Side-chain swaps in an antibody Fv modelled against ribosome-binding factor A

The starting design was an antibody Fv that lay across the strands of bacterial ribosome-binding factor A and reached the neighbouring helices and loops. All structures and outcomes described here are computational predictions, and none was measured experimentally.

Target: MMQYRADRLAHELRNEISYIIARELKDPRVGFATITTARVSPDLRHARVFVSVFGPSEQQKETLAALNRAVGFIRRQLSGRLKLRHCPELQFAFDDSIERGAKMDELLAEVNQEQKAADSAATESDSES

Starting design: VH: QVQLVQSGAEVKKPGASVKVSCKASGYTFTNYYIHWVRQAPGQGLEWMGRIFPKIGNTKYAPRLQDRVTMTRDTSTSTVYMELSSLRSEDTAVYYCARLDDNGAGGFAYWGQGTTVTVSS VL: DVVMTQSPLSLPVTLGQPASISCKSSQSLEEGPFAALLNWFQQRPGQSPRRLIYEVSNRASGVPDRFSGSGSGTDFTLKISRVEAEDVGVYYCMQSQKGPHTFGQGTRLEIK

The two are predicted to dock like this:
Amino acid sequence: MMQYRADRLAHELRNEISYIIARELKDPRVGFATITTARVSPDLRHARVFVSVFGPSEQQKETLAALNRAVGFIRRQLSGRLKLRHCPELQFAFDDSIERGAKMDELLAEVNQEQKAADSAATESDSES
Amino acid sequence: QVQLVQSGAEVKKPGASVKVSCKASGYTFTNYYIHWVRQAPGQGLEWMGRIFPKIGNTKYAPRLQDRVTMTRDTSTSTVYMELSSLRSEDTAVYYCARLDDNGAGGFAYWGQGTTVTVSS
Amino acid sequence: DVVMTQSPLSLPVTLGQPASISCKSSQSLEEGPFAALLNWFQQRPGQSPRRLIYEVSNRASGVPDRFSGSGSGTDFTLKISRVEAEDVGVYYCMQSQKGPHTFGQGTRLEIK
């Protein structure tokens, strides 16, 4: 019973937060974000909202930070739209955070190598132009 | 009703590549990750990676990252998984899978599987 | 990688009797207030896996109520209250808590 309520709330949060971000936030960096999934704790007090963000790593971090700064506004919109007695605490996270906990160092090493290669390629392109 | 329909079985030699397709229907293709999972004979299941069709970004299992590529074609609602430099240990059934739409973890929908056999 | 260890690997059961399958993780799957991302799948011969349980104890849509999941930390259990002929197959646990996703080695359930 309680987990069914958490699942339904997670589904509603995904849809409603997508709407709020598209219609109500004016930071252009949040336009690069797509809500992919949401999880709600069994007691309905916590929600983690996963996003996929287009762009380079620094832009992705800026977009995530902007979303997390907007949590208060987003929660107020959600309370009105979903008629919640207690709107859950929200945290936005990258959609790869599920995978980070067990292999964080290995995953970070791969990203660092890719970024090093991309930085080298970009430097070479700039030199040629 | 969500359906994931995969391409047919493949027989390959070591060193070749294979490209498996997964055609999705019954939902908005661009809104959900497609994952790939393989199962070698007599072995358990191994996660290979995922793609988000809306923007095409991917994540791959570290063990396979140098050899796997996932792409999509939104006009045909189809995802592709390509595995290069095939070895005999890549012999497996390859599955595409999608999560539930309520944000819970786990794979709610699975393709029928594609058998890839790598032999000399 | 998080290692998922199932026991038993082979489980012969008399029709109508209960069955229990254990899944142990090499690392805790606890994450604050959220349920562990621990799932159970059934794979019948020649078929794709079918999700039974997600987030430890939630039955997927269309799964009979004779299936239940429980556990926390590193110890998780799938129970079938009364085994039916259609339950024959291999059962896998999977964690999605810590990347990459990893599966148990499987438990083959058979009617004796």

Residues are numbered sequentially along each chain, with antibody residues marked heavy or light. Heavy Tyr33 and Phe52 rested against target Thr36, heavy Arg50 paired with target Glu99, and heavy Asn102 met target Asp7. Light Phe34 covered target residues 39–41 and 46–48, while light Glu31 formed salt bridges with target Arg39 and Arg48. This design was the first baseline.

The first design combined heavy G103P and light P33A. Heavy Gly103, in CDR-H3, had grazed target Thr37, Ala38 and Arg39, and light Pro33, in CDR-L1, had leaned on target His46. Placed in the baseline, the pair shifted predicted binding very unfavorably and was dropped. No reliable pose emerged. Proline may have distorted one loop while its removal loosened the other, but the swaps were not tested separately.

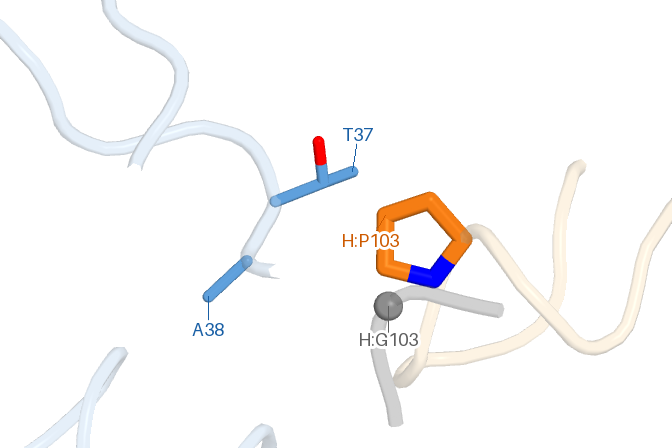
Heavy G103P, laid onto the earlier pose near target Thr37 and Ala38, with the old residue gray, the new one orange and the target blue. These views use one predicted model apiece and draw its polar contacts as dashes; only those that persist from model to model count as bonds in the text.

Heavy N31W and Y33R changed CDR-H1, where Asn31 had made a backbone hydrogen bond with target Arg14, and Tyr33 had touched target Thr36 and hydrogen-bonded to Asp95. The variant was predicted to bind worse and was set aside. The tryptophan only brushed the target, and the arginine lay against target Asp95 without a salt bridge. Losing both hydrogen bonds plausibly contributed.

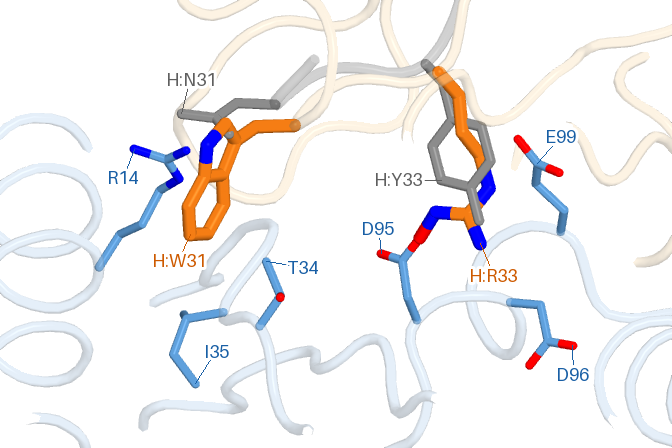
Heavy N31W and Y33R near target Arg14, Thr34 and Asp95, with the old binder laid onto the new pose.

Heavy T58I replaced a CDR-H2 threonine that had no persistent target contact. Once it was introduced, the Fv became a tighter binder in the model, and this design became the baseline. The isoleucine made no lasting contact either, although the pose shifted and heavy Phe52 left target Ser52. The contacts did not explain the gain.

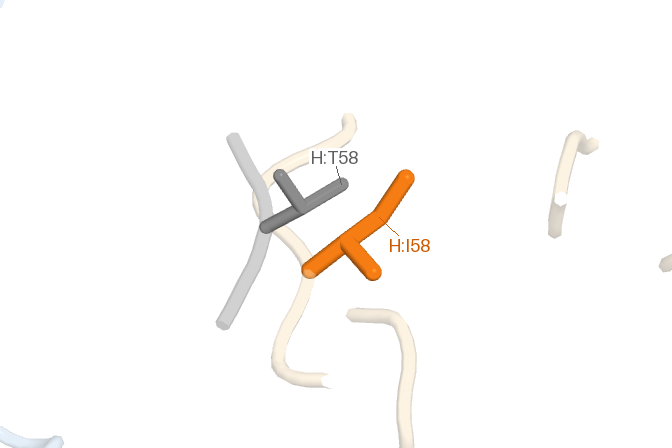
Heavy T58I, with no target residue near enough to draw.

Heavy N102I removed a CDR-H3 asparagine that now hydrogen-bonded to target Asp7 and touched Ala10. The swap moved predicted binding unfavorably and was not kept. Isoleucine sat against target Asp7, Ala10 and His11, while heavy Phe52 regained target Ser52 and heavy Lys54 bonded to target Thr34. Hydrophobic bulk beside a carboxylate may have outweighed these additions.

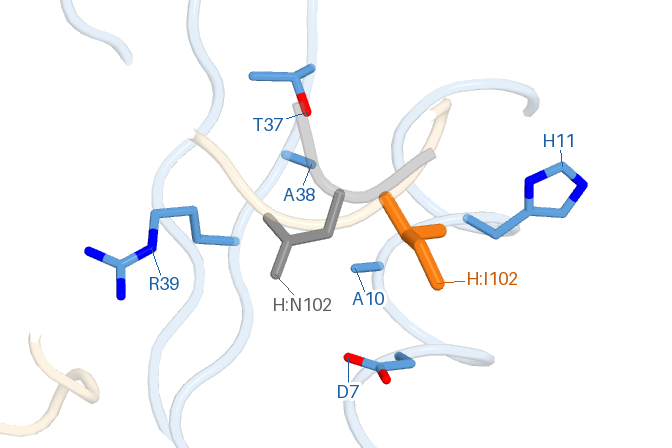
Heavy N102I among target Asp7, Ala10, His11 and Ala38.

Light E31D shortened a CDR-L1 acid whose only salt bridge in the baseline was to target Arg48. This variant was predicted to bind better and was carried forward. In a shifted pose, the aspartate paired with both target Arg39 and Arg48, suggesting that the shorter side chain positioned the same charge more effectively.

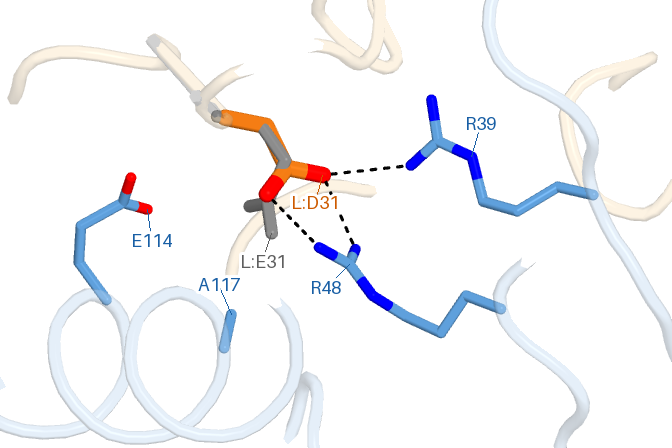
Light E31D with target Arg39 and Arg48, the old binder laid onto the new pose.

Heavy N102D put a charge on the residue that bonded to target Asp7 and touched Ala10. With it, the Fv became a weaker predicted binder, and the baseline stood. The aspartate bonded to target His11 instead, the pose moved, heavy Asp101 lost that histidine, and heavy Gly103 lost a backbone bond to target Ala38. Repulsion from target Asp7 was a likely cause.

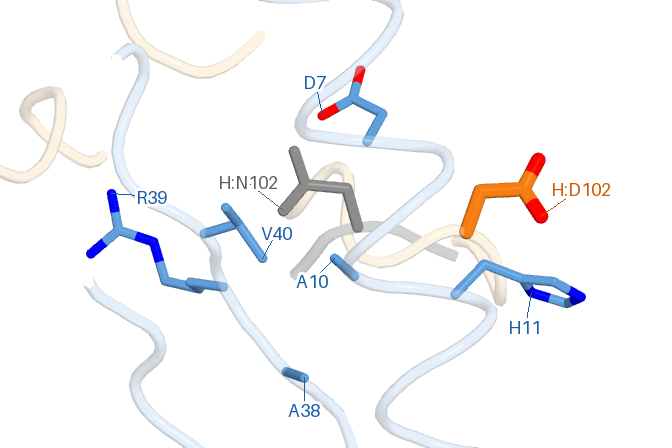
Heavy N102D near target Asp7, His11 and Ala38.

Heavy N57L and N102G removed two asparagines, hydrogen-bonded to target Ser52 and Asp7 respectively. Together they shifted computed binding favorably, and both entered the baseline. The leucine, in CDR-H2, only skimmed the target. As the pose adjusted, heavy Gly102 took over from Gly103 the backbone bond to target Ala38, and heavy Arg50 gained a salt bridge to target Asp96. Glycine may have let the loop settle against the strand, though neither swap could be credited alone.

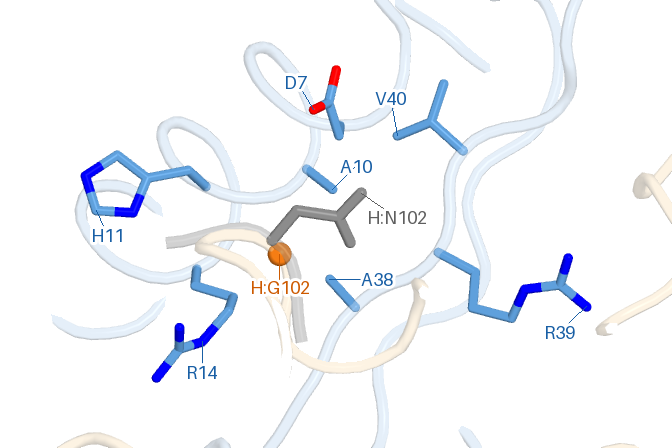
Heavy N102G near target Asp7, Ala10 and Ala38.

Heavy G102W and light F34W replaced that glycine, bonded to target Ala38, and the phenylalanine covering target residues 39–41 and 46–48. The variant was predicted to bind far worse and was discarded. Heavy Trp102 pressed against target Asp7 and Ala10 without the backbone bond, and light Trp34 no longer reached target Val40. Heavy Tyr32, Tyr33 and Ile55 also lost contacts, and light Glu55 approached the like-charged target Asp7. Either large ring may have crowded the interface.

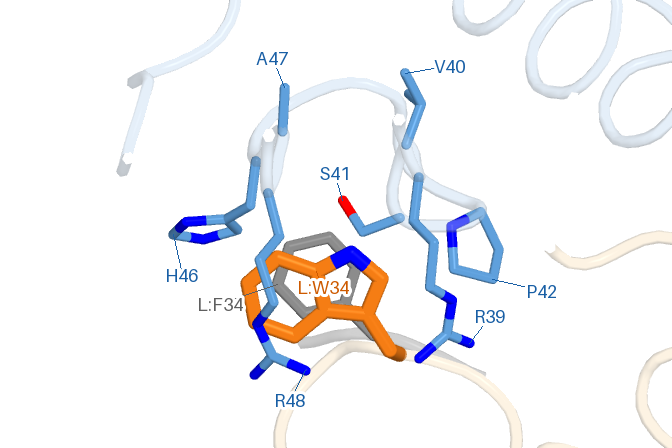
Light F34W against target Arg39, Val40, His46 and Arg48.

Heavy R50Q and A104F were tried together. Arg50, in CDR-H2, had formed salt bridges with target Asp95 and Asp96 and a hydrogen bond with Ser97; heavy Ala104, in CDR-H3, had touched target Arg39. The Fv became a weaker binder in the model, so neither swap stayed. In the altered pose, glutamine bonded to the backbone of target Ile98, and phenylalanine met target Thr37, Arg39, Phe50 and Arg100. The added packing perhaps failed to repay the lost charge pairing.

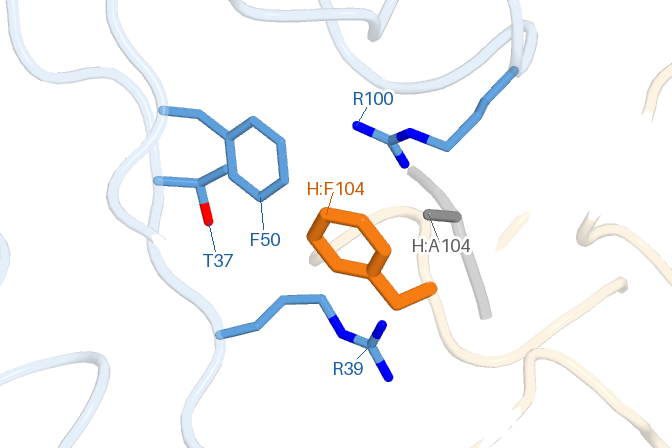
Heavy A104F with target Thr37, Arg39, Phe50 and Arg100, the old binder laid onto the new pose.

Heavy D101N neutralized a CDR-H3 residue that rested on target His11 and made backbone hydrogen bonds with His11 and Arg14. It left predicted binding about where it was and was not adopted. Asparagine kept those contacts, which apparently needed no charge, although the pose shifted and heavy Lys59 lost a salt bridge to target Asp96.

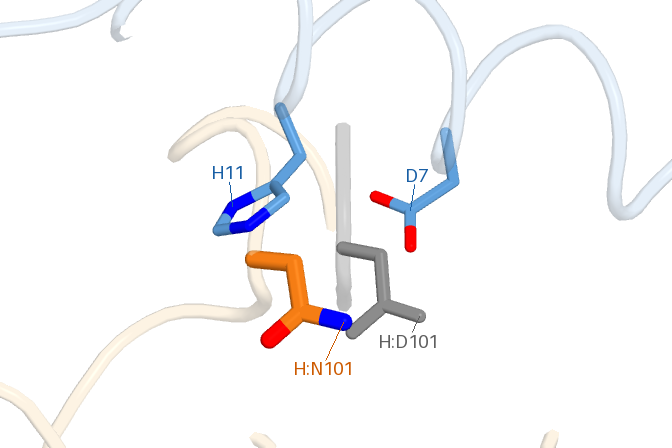
Heavy D101N beside target Asp7 and His11.

Heavy N31Q lengthened the residue whose backbone bonded to target Arg14. The variant was expected to bind about as well, leaving the baseline unchanged. The bond persisted, presumably because it depended little on side-chain length.

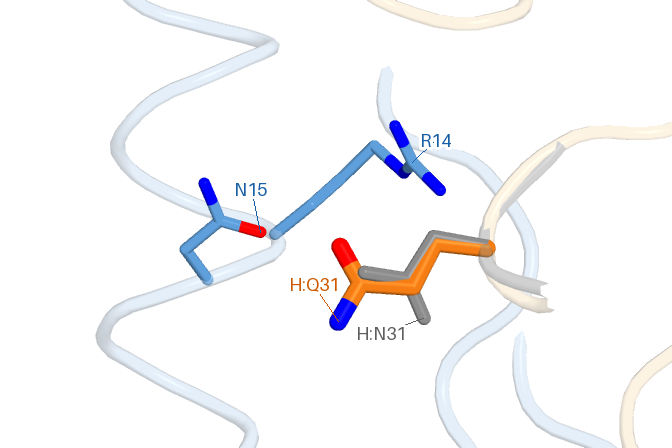
Heavy N31Q near target Arg14 and Asn15, with the old binder laid onto the new pose.

Heavy L99D and D100S altered CDR-H3, where Leu99 had lacked a stable contact and Asp100 had sat near the like charge of target Asp7. With both introduced, the Fv became a tighter predicted binder and the new baseline. Heavy Asp99 and Ser100 made only glancing contact with target Thr37 and Asp7 respectively, and heavy Leu57 settled against target Asp95. Relief of repulsion was a plausible reason, but neither swap was isolated.

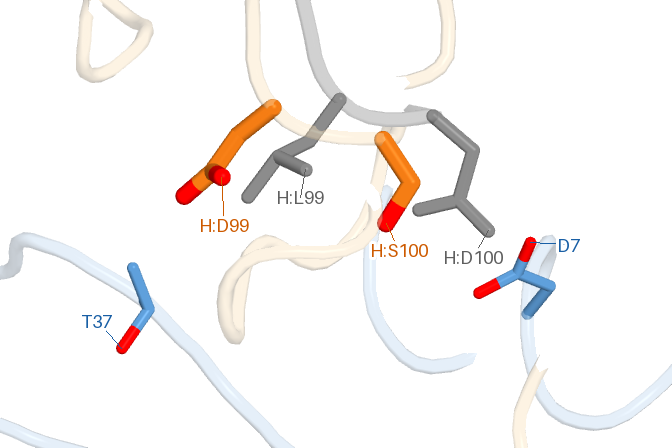
Heavy L99D and D100S near target Asp7 and Thr37.

Heavy F52Q removed a CDR-H2 ring that lay on target Thr36. In the baseline, it shifted modelled binding unfavorably and was rejected. Glutamine found no steady partner, suggesting that the ring supplied useful nonpolar packing.

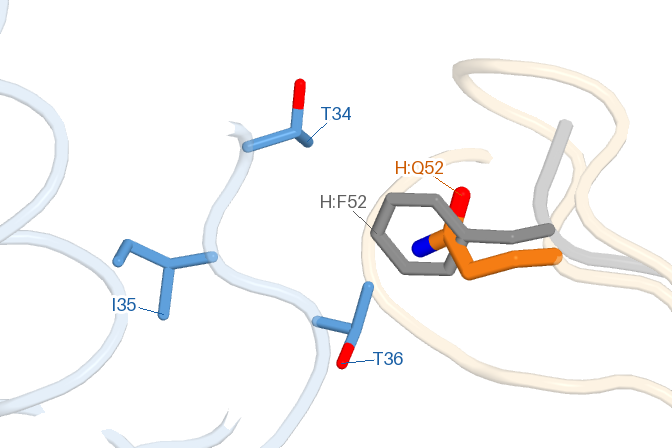
Heavy F52Q beside target Thr34, Ile35 and Thr36.

Heavy D101T replaced the aspartate that touched target His11 and bonded through its backbone to target Arg14. The variant was predicted to bind about equally well and was not retained. Threonine kept the histidine contact but lost the bond, which therefore seemed dispensable.

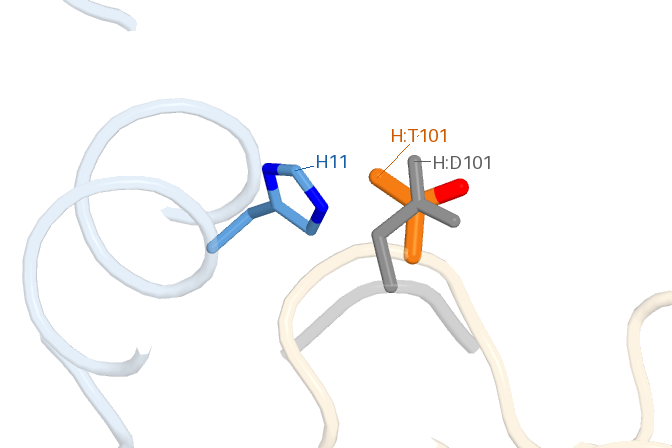
Heavy D101T next to target His11.

The best design overall carried heavy N57L, T58I, L99D, D100S and N102G with light E31D. It was predicted to bind far better than the start, with a confidently modelled interface.

Final design: VH: QVQLVQSGAEVKKPGASVKVSCKASGYTFTNYYIHWVRQAPGQGLEWMGRIFPKIGLIKYAPRLQDRVTMTRDTSTSTVYMELSSLRSEDTAVYYCARDSDGGAGGFAYWGQGTTVTVSS VL: DVVMTQSPLSLPVTLGQPASISCKSSQSLEDGPFAALLNWFQQRPGQSPRRLIYEVSNRASGVPDRFSGSGSGTDFTLKISRVEAEDVGVYYCMQSQKGPHTFGQGTRLEIK

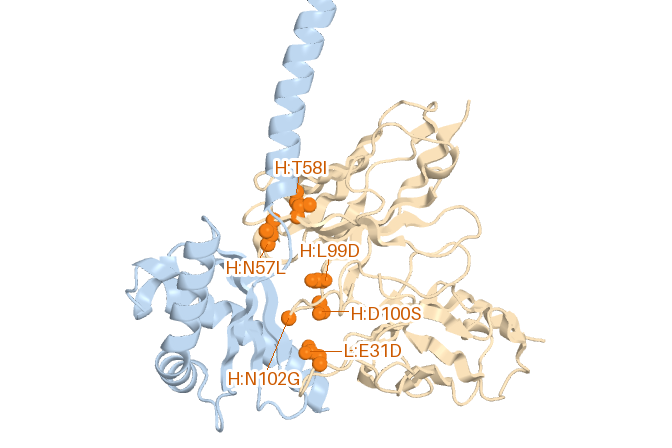
The final complex, with the target pale blue, the binder pale orange and the side chains that differ from the start as orange spheres.

Against this target, the predictions favored matched charges: a short acid at light 31 for target Arg39 and Arg48, and arginine at heavy 50 for target Asp95 and Asp96. Aromatic rings carried the packing, with light Phe34 over the patch around target Val40, heavy Tyr33 on target Thr37 and Asp95, and heavy Phe52 on target Thr36. Near target Asp7 and Ala38, the favored designs had small, neutral residues, serine at heavy 100 and glycine at heavy 102. Isoleucine was preferred at heavy 58 for unclear reasons, while heavy 31 and 101 tolerated modest polar swaps. The predictions disfavored acid or bulk at heavy 102 and loss of the ring at heavy 52. On the less certain evidence of paired swaps, they also argued against replacing heavy Tyr33, Arg50 or Gly103, or light Pro33 or Phe34.